# Reviewing a nanobody against a DUF4440 domain-containing protein

A binder at this site had to cover greasy side chains while accommodating the charged groups beside them. The target, a DUF4440 domain-containing protein from Pseudomonadota, presented leucines, phenylalanines and a methionine among acidic residues. Burying hydrocarbon is generally favorable, but taking water away from a carboxylate is costly unless a polar partner replaces it.

Target sequence: MSDVSFEAVTREIRRRSDNFASFFRAGDAAGLVADYYVDEPQMSAPDMPLLTSRAAITGLFEELMKGFSACDLTQHDVRVSGERAYELGIAIVTPKDASAPKVDCRYVIVWRKAADGWRVELDFFAFGKLI

Starting nanobody sequence: QVQLQESGGGLVQAGGSLRLSCAASEHPGYIFYLGWFRQAPGKEREFVAAISRFGSSTYYADSVKGRFTISRDNAKRTQYLQMSSLKPEDTAVYYCAASRGLLPSDEPEDYAYWGQGTQVTVSS

Predicted complex (target, then binder):
């Protein structure tokens, strides 16, 4: 892949990740999922069965937004291959209760190039620090 | 490893009140919910209440709504169950628990850590 093509993809992915954080702060689970995920996404969350629909993922974010005020994403590495990209990253989840510590998560996600831009088709995250 | 220890159980007359406490040795970031369950002799362990560790959401079994209040103090790593208007059918061993997953649950299998239990006996 050319450096220009790689830079364009990573810029779009960064924008989607920034939008994700903004929707989370706004408490807008439906908007978050519509902007970030493909139509038929998959998510593996800790100690849960695989989620296989936007509706199921929206329900998870709705529940998380009851306890948390922010979820900020930091990209550690992004690799692009054709119409797929994968991202290794860090999510820091900020509790609404100031007496509780922030939650460190690490993730790998697979992006797919759709007609209207890049969206996440597979999201796998775990608790703990990446590095 | 997380260790939970209940206290505050005992004998109380019907209509009375009792406050249970549960101290935790630690609160790892992956523990999202704190809960109470109870088990009467010959019965399955049943859900009583749960509270979000990170927010203000609380959940109660229908049989205890309006009579029991769950609370927590994260700085002390302690959760509480305030029981009021106690009935003989509230007699059970009460267990505190900490969640395995991200969502609130009334299923015992969704809780990873458990105390050893404290007996509550409500006499008429």
């Amino acid at each position: 892949m050319s450096d220009v093509s790689f830079e364009a993809v990573t810029r779009e992915i960064r924008r989607r990740s920034d939008n994700f954080a903004s929707f989370f702060r706004a408490g807008d689970a439906a908007g978050l999922v519509a902007d970030y995920y493909v139509d038929e996404p998959q998510m593996s969350a800790p100690d849960m069965p695989l989620l296989t629909s936007r509706a199921a993922i929206t329900g998870l974010f709705e529940e998380l937004m009851k306890g948390f005020s922010a979820c900020d994403l930091t990209q550690h590495d992004v690799r692009v291959s054709g119409e797929r990209a994968y991202e290794l990253g860090i999510a820091i989840v900020t509790p609404k209760d100031a007496s509780a510590p922030k939650v460190d998560c690490r993730y790998v996600i697979v992006w797919r190039k759709a007609a209207d831009g890049w969206r996440v088709e597979l999201d796998f995250f775990a608790f703990g620090k990446l590095i | 490893q997380v260790q939970l220890q209940e206290s505050g159980g005992g004998l109380v007359q019907a209509g009375g009140s009792l406050r249970l406490s549960c101290a935790a040795s630690e609160h790892p970031g992956y523990i999202f919910y704190l809960g109470w369950f109870r088990q009467a002799p010959g019965k399955e362990r049943e859900f009583v209440a749960a509270i979000s560790r990170f927010g203000s959401s609380t959940y109660y079994a229908d049989s205890v709504k309006g009579r029991f209040t769950i609370s927590r103090d994260n700085a002390k790593r302690t959760q509480y169950l305030q029981m009021s208007s106690l009935k003989p059918e509230d007699t059970a061993v009460y267990y505190c628990a900490a969640s395995r997953g991200l969502l609130p649950s009334d299923e015992p299998e969704d809780y990873a850590y458990w105390g050893q239990g404290t007996q509550v006996t409500v006499s008429s």

Residues are numbered sequentially along each chain, without an antibody numbering scheme. All structures and binding outcomes here were predicted by computation, and none was measured.

In the starting model, the binder's CDR3 laid Leu102 and Leu103 against target Met48 and Leu60. From CDR1, Tyr30 and Phe32 met target Phe127, while Phe54 of CDR2 lay against target Gly67, Phe68 and Pro95. Binder Tyr33 and Tyr59 hydrogen-bonded to Glu63 on a target helix. Each design was made from, and compared with, the best one so far, called the template.

## The target's loops and the helix at Glu63

Following Ser52→Ala + Gly101→Arg, the target was predicted to be bound far better than by the starting nanobody. Position 52 in CDR2 had no steady target contact in either form. In CDR3, Gly101 had only grazed target Asp47, whereas arginine hydrogen-bonded to that residue's backbone and lay along Asp47 and Met48. Binder Arg100 also gained a salt bridge to Asp47, and Tyr33 settled against target Glu63.

In exchange, binder Phe32 left target Leu64, and Phe54 lost its contact with target Ala100 and its backbone hydrogen bond to Asp97. The arginine looked the likelier source of the gain, but this design did not separate the mutations. Both were carried forward.

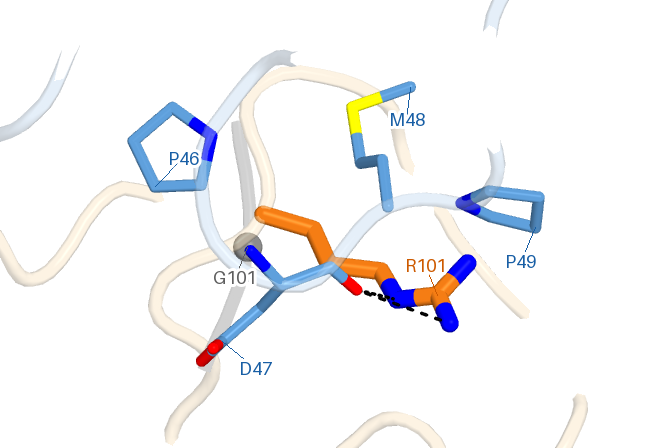
Gly101→Arg beside target Pro46, Asp47, Met48 and Pro49, with the old side chain gray, the new one orange and target residues blue. Dashes in these pictures mark polar contacts in a single prediction; some don't hold up in repeat predictions, and the text doesn't count them.

In terms of predicted binding, Phe54→Tyr made the nanobody superior to the template. This CDR2 ring kept its contacts with target Gly67, Phe68 and Pro95 and added one with Val103. Tyrosine preserves the flat aromatic face while extending it by a hydroxyl, which may have fitted this surface more fully. The design became the template.

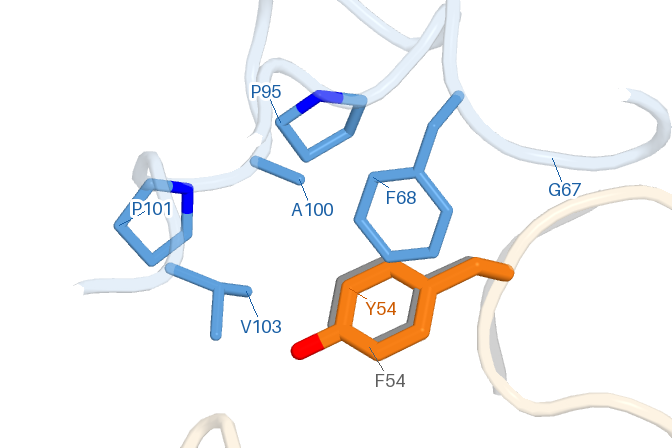
Phe54→Tyr with target Gly67, Phe68, Pro95 and Val103.

The Tyr59→Ser variant, set against the template, was modelled as a roughly equivalent binder. The short serine in CDR2 lost the hydrogen bond to target Glu63 and found no steady replacement. That bond apparently contributed little, perhaps because water and binder Tyr33 could still satisfy the carboxylate. The template kept Tyr59.

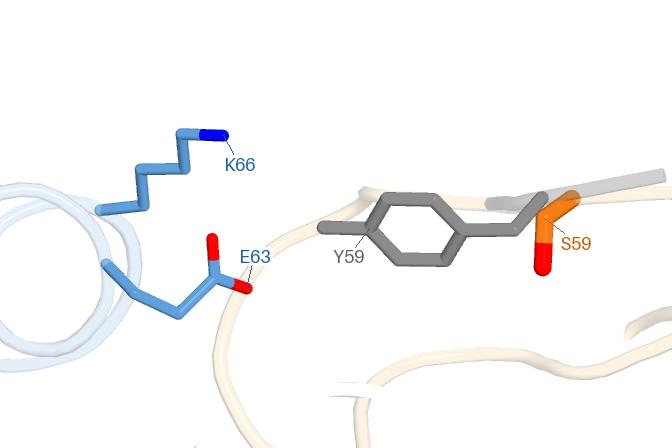
Tyr59→Ser near target Glu63 and Lys66.

## CDR3 around target Met48 and Leu60

After Leu102→Glu, the target was expected to be bound far worse than by the template. Leucine had nestled among target Leu60 and Leu64 on the helix and Phe125 and Phe127 on a strand. Glutamate still reached the leucines but lost the phenylalanines, while binder Tyr54 picked up target Ala100. The likely cost was a charge placed among side chains that could not solvate it. Leu102 stayed.

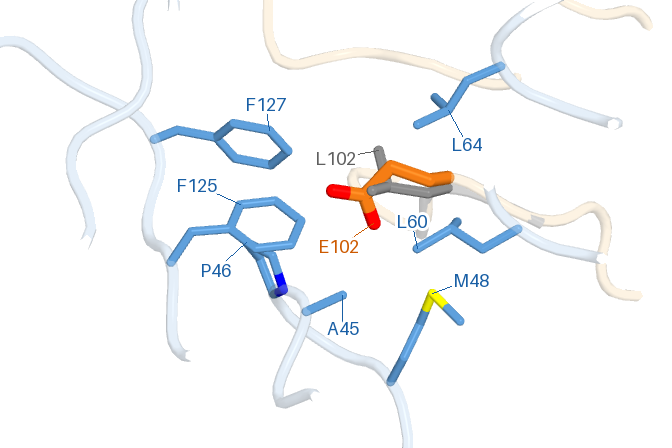
Leu102→Glu among target Met48, Leu60, Leu64, Phe125 and Phe127.

For binding the target, Arg101→Ser made the design inferior to the template in the prediction. Serine merely brushed target Pro46, Asp47 and Met48, giving up the backbone hydrogen bond and the close fit along that loop. Because Ala52 was still present, this supported a contribution from the arginine itself, which was retained.

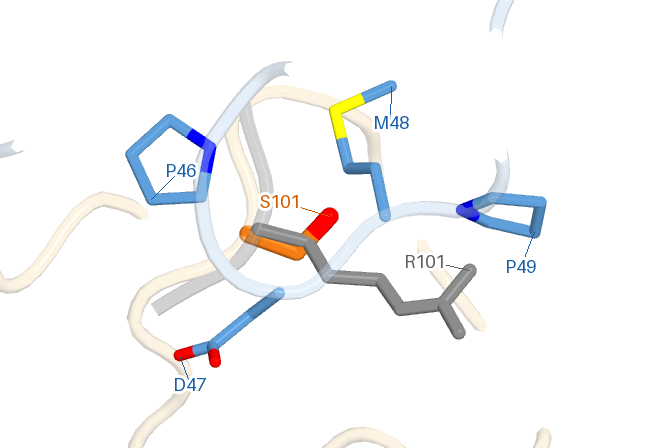
Arg101→Ser beside target Pro46, Asp47, Met48 and Pro49.

The Leu103→Phe variant was a far weaker predicted binder than the template. The ring kept leucine's contacts with target Met48, Leu60 and Glu63 and even added Gly59, so the contacts alone did not explain the drop. Possibly a broad, rigid ring sat poorly against the helix where a smaller branched chain had fitted. The mutation was dropped.

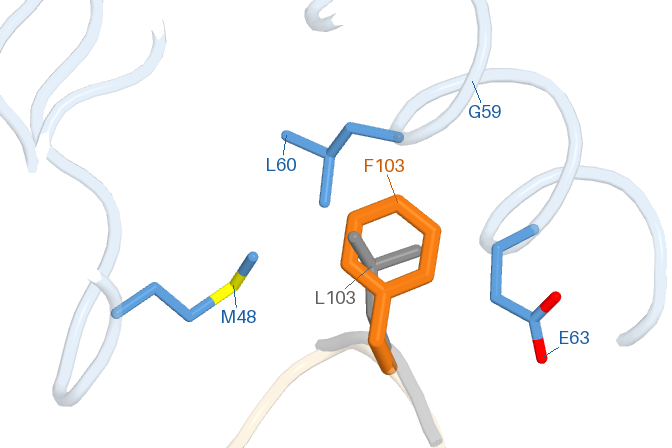
Leu103→Phe with target Met48, Gly59, Leu60 and Glu63.

## CDR2 and the neighboring nonpolar surface

Following Gly55→Pro, the target was predicted to be bound far worse than by the template. Gly55 in CDR2 had made only glancing contact with target Lys66 and Gly67. The proline variant could not be placed reliably on the target, leaving no new contacts to interpret. Proline restricts the backbone and removes an amide hydrogen, so it may have distorted the loop carrying Tyr54. Glycine was kept.

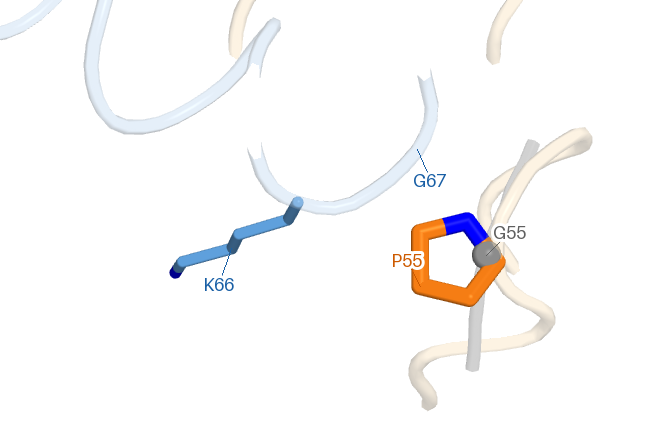
Gly55→Pro near target Lys66 and Gly67.

In terms of computed binding, Leu102→Ile left the nanobody about on par with the template. Isoleucine at this CDR3 position still met target Leu60, Leu64 and Phe125, though not Phe127. Binder Phe32 gained contact with Leu64, while target Glu63 lost its packing with Tyr33 and its hydrogen bond from Tyr59. The patch seemed to tolerate a differently branched hydrocarbon of the same size. The template was unchanged.

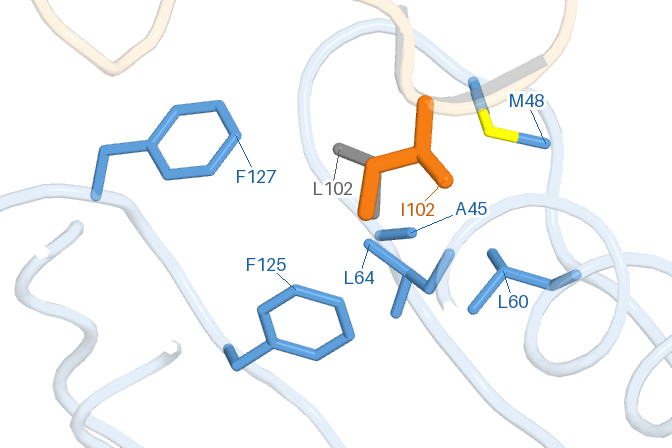
Leu102→Ile among target Met48, Leu60, Leu64, Phe125 and Phe127.

Set against the template, the Tyr54→Trp variant was modelled as a weaker binder. The larger CDR2 ring remained on target Gly67, Phe68 and Pro95 but traded Val103 for Ala100. Phenylalanine had also lacked the Val103 contact when compared with tyrosine, suggesting that fit toward this strand residue mattered more than ring area. Tyr54 stayed.

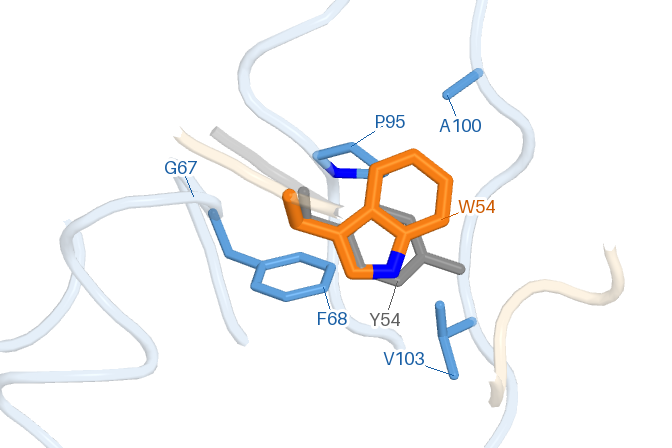
Tyr54→Trp with target Gly67, Phe68, Pro95, Ala100 and Val103.

## The charged borders of the site

With Arg100→Tyr + Pro104→Val, both in CDR3, the target was expected to be bound far worse than by the template. Tyrosine still touched target Asp47 but could not form arginine's salt bridge. Valine lost the contact that proline had made with target Glu63, and binder Tyr33 no longer rested against that residue. New contacts from Tyr54 to target Ala100 and from Leu102 to Met48 evidently did not compensate. Either mutation could have been responsible, and neither was kept.

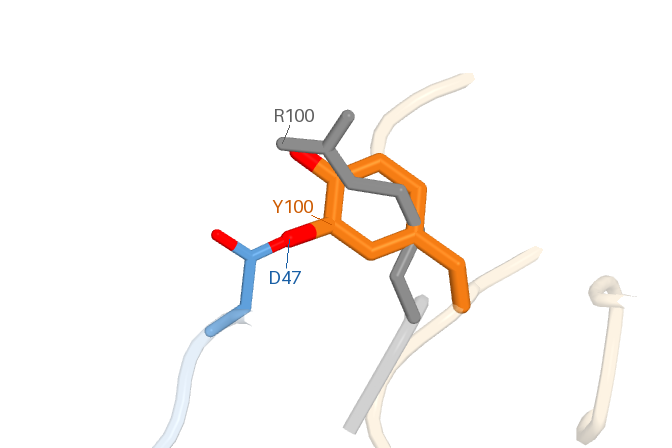
Arg100→Tyr beside target Asp47.

As far as predicted binding went, Ser57→Thr put the design roughly level with the template. Both small hydroxyl side chains only skimmed target Lys66 from CDR2, so the added methyl group presumably had little to gain or disturb. Ser57 remained.

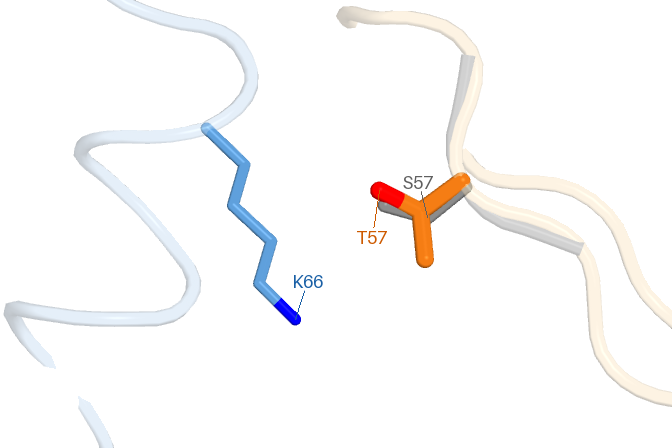
Ser57→Thr near target Lys66.

The Arg101→Lys variant was computed to be a weaker binder than the template. Lysine preserved the positive charge, the hydrogen bond to the target Asp47 backbone and the contacts with Asp47 and Met48, and binder Leu102 gained Met48 as well. The contacts therefore did not account for the loss. Arginine's flat guanidinium group may have offered better hydrogen-bond geometry or a broader surface against the loop, and the template kept it.

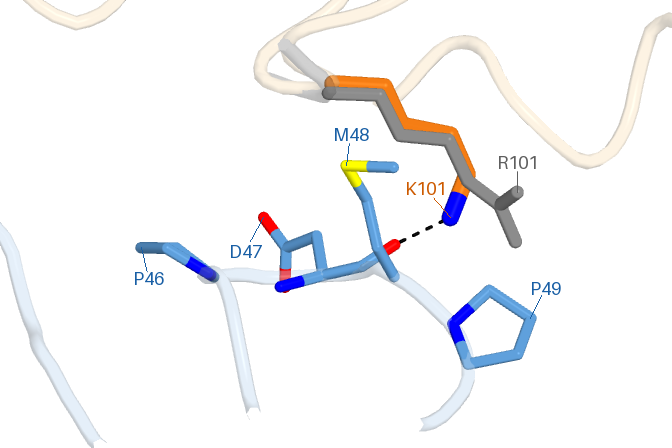
Arg101→Lys beside target Pro46, Asp47, Met48 and Pro49.

Following Gly29→Asp + Tyr54→Asp, the target was predicted to be bound far worse than by the template. In CDR1, Gly29 had lightly touched target Val103, and its replacement brought a negative charge close to target Asp104. In CDR2, Asp54 surrendered the aromatic contacts and only grazed target Gly67 and Asp97. Binder Tyr33 also lost its packing against Glu63. Repulsion and the missing ring were both plausible causes, but their shares could not be separated. Both mutations were discarded.

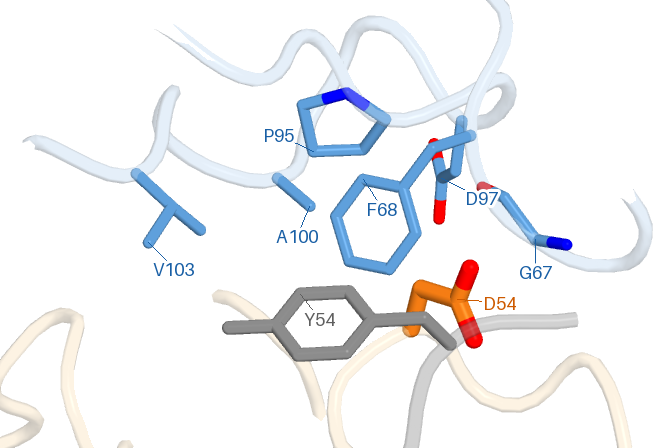
Tyr54→Asp with target Gly67, Phe68, Pro95, Asp97 and Val103.

## The flanks of binder Tyr54 and Arg101

In terms of modelled binding, Arg53→Val made the nanobody superior to the template. Neither residue at this CDR2 position held a steady contact with the target, but Tyr30 and Phe32 in CDR1 both gained contact with target Val103. The effect was probably indirect: a compact, β-branched residue in place of a long charged one may have let the neighboring loops sit more favorably. This design became the template.

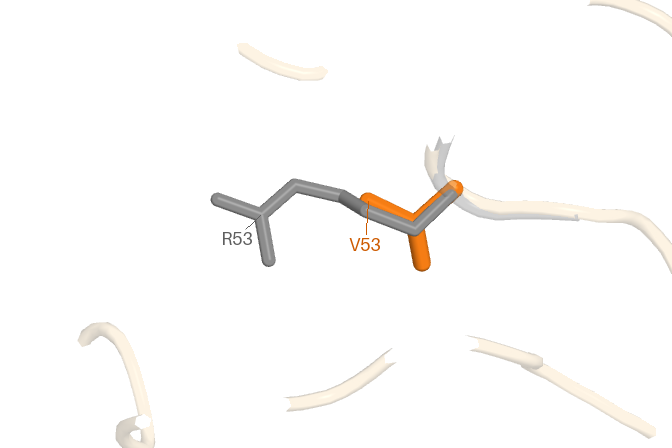
Arg53→Val, with no target residue close enough to be drawn.

The Arg100→Tyr variant, set against this new template, was a far weaker predicted binder. The salt bridge from CDR3 to target Asp47 gave way to simple contact, and binder Tyr30 lost target Val103. Tested alone, the mutation pointed to the charge pair as an important part of the interface. It could have explained the earlier result with Pro104→Val, whose own effect remained unknown. Arg100 was retained.

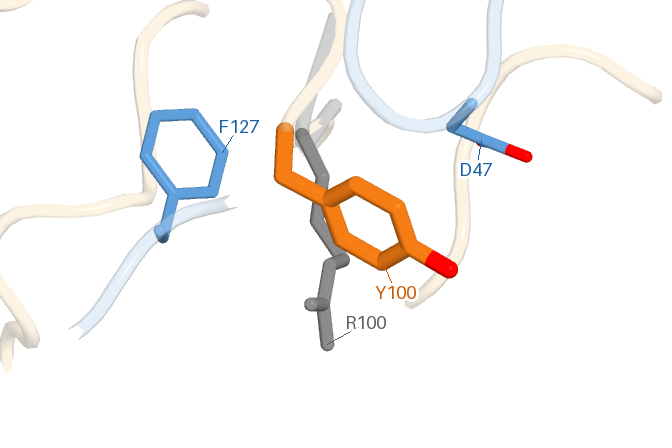
Arg100→Tyr with target Asp47 and Phe127.

After Gly55→Arg + Leu102→Met, the target was expected to be bound worse than by the template. Where glycine had hardly reached the helix, Arg55 formed a salt bridge with target Glu63 and leaned on Lys66. Methionine kept leucine's contacts with target Leu60, Leu64, Phe125 and Phe127. Binder Tyr54 gained target Ala100, but Tyr30 lost Val103, and Glu63 lost the Tyr33 packing and the Tyr59 hydrogen bond. Arginine may have displaced existing partners of Glu63, or flexible methionine may have cost more to hold in place. Neither mutation was adopted.

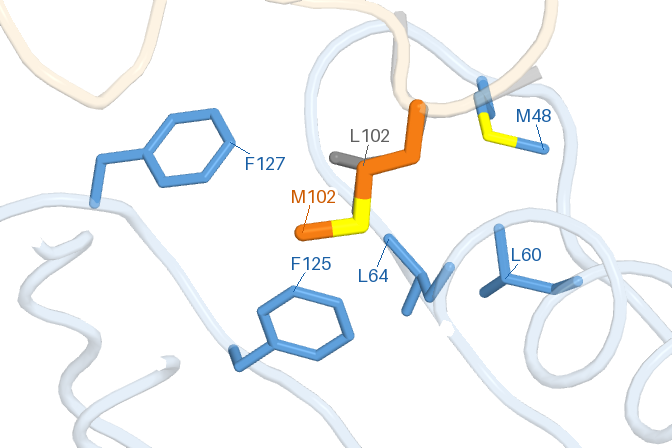
Leu102→Met among target Met48, Leu60, Leu64, Phe125 and Phe127.

## The interface as a whole

The best design carried Ser52→Ala + Arg53→Val + Phe54→Tyr + Gly101→Arg. It was predicted to bind far better than the starting nanobody, and its interface was modelled with confidence.

Final sequence: QVQLQESGGGLVQAGGSLRLSCAASEHPGYIFYLGWFRQAPGKEREFVAAIAVYGSSTYYADSVKGRFTISRDNAKRTQYLQMSSLKPEDTAVYYCAASRRLLPSDEPEDYAYWGQGTQVTVSS

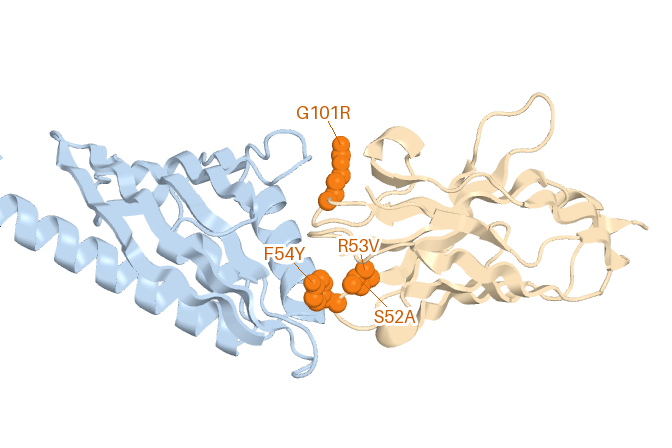
The whole final complex, with the target pale blue, the binder pale orange and the side chains that differ from the start as orange spheres.

The predictions favored a CDR3 with positive charge beside medium-sized hydrocarbon. Binder Arg100 paired with the side chain of target Asp47 and Arg101 with its backbone, while Leu102 and Leu103 covered the nonpolar surface around target Leu60. Isoleucine served about equally at 102. In CDR2, they favored tyrosine over the other aromatics tried at 54, valine over arginine at 53, and keeping glycine at 55. Binder Tyr30, Phe32 and Tyr33 also contacted the target but were never varied, and positions 57 and 59 tolerated the small polar replacements tried.

The predictions argued against an acid at binder position 102, phenylalanine at 103, proline at 55, aspartates at 29 and 54 together, and replacing either CDR3 arginine, even with lysine at 101. Overall, they favored closely sized nonpolar side chains on the target's hydrophobic patch and arginines along its Asp47 loop.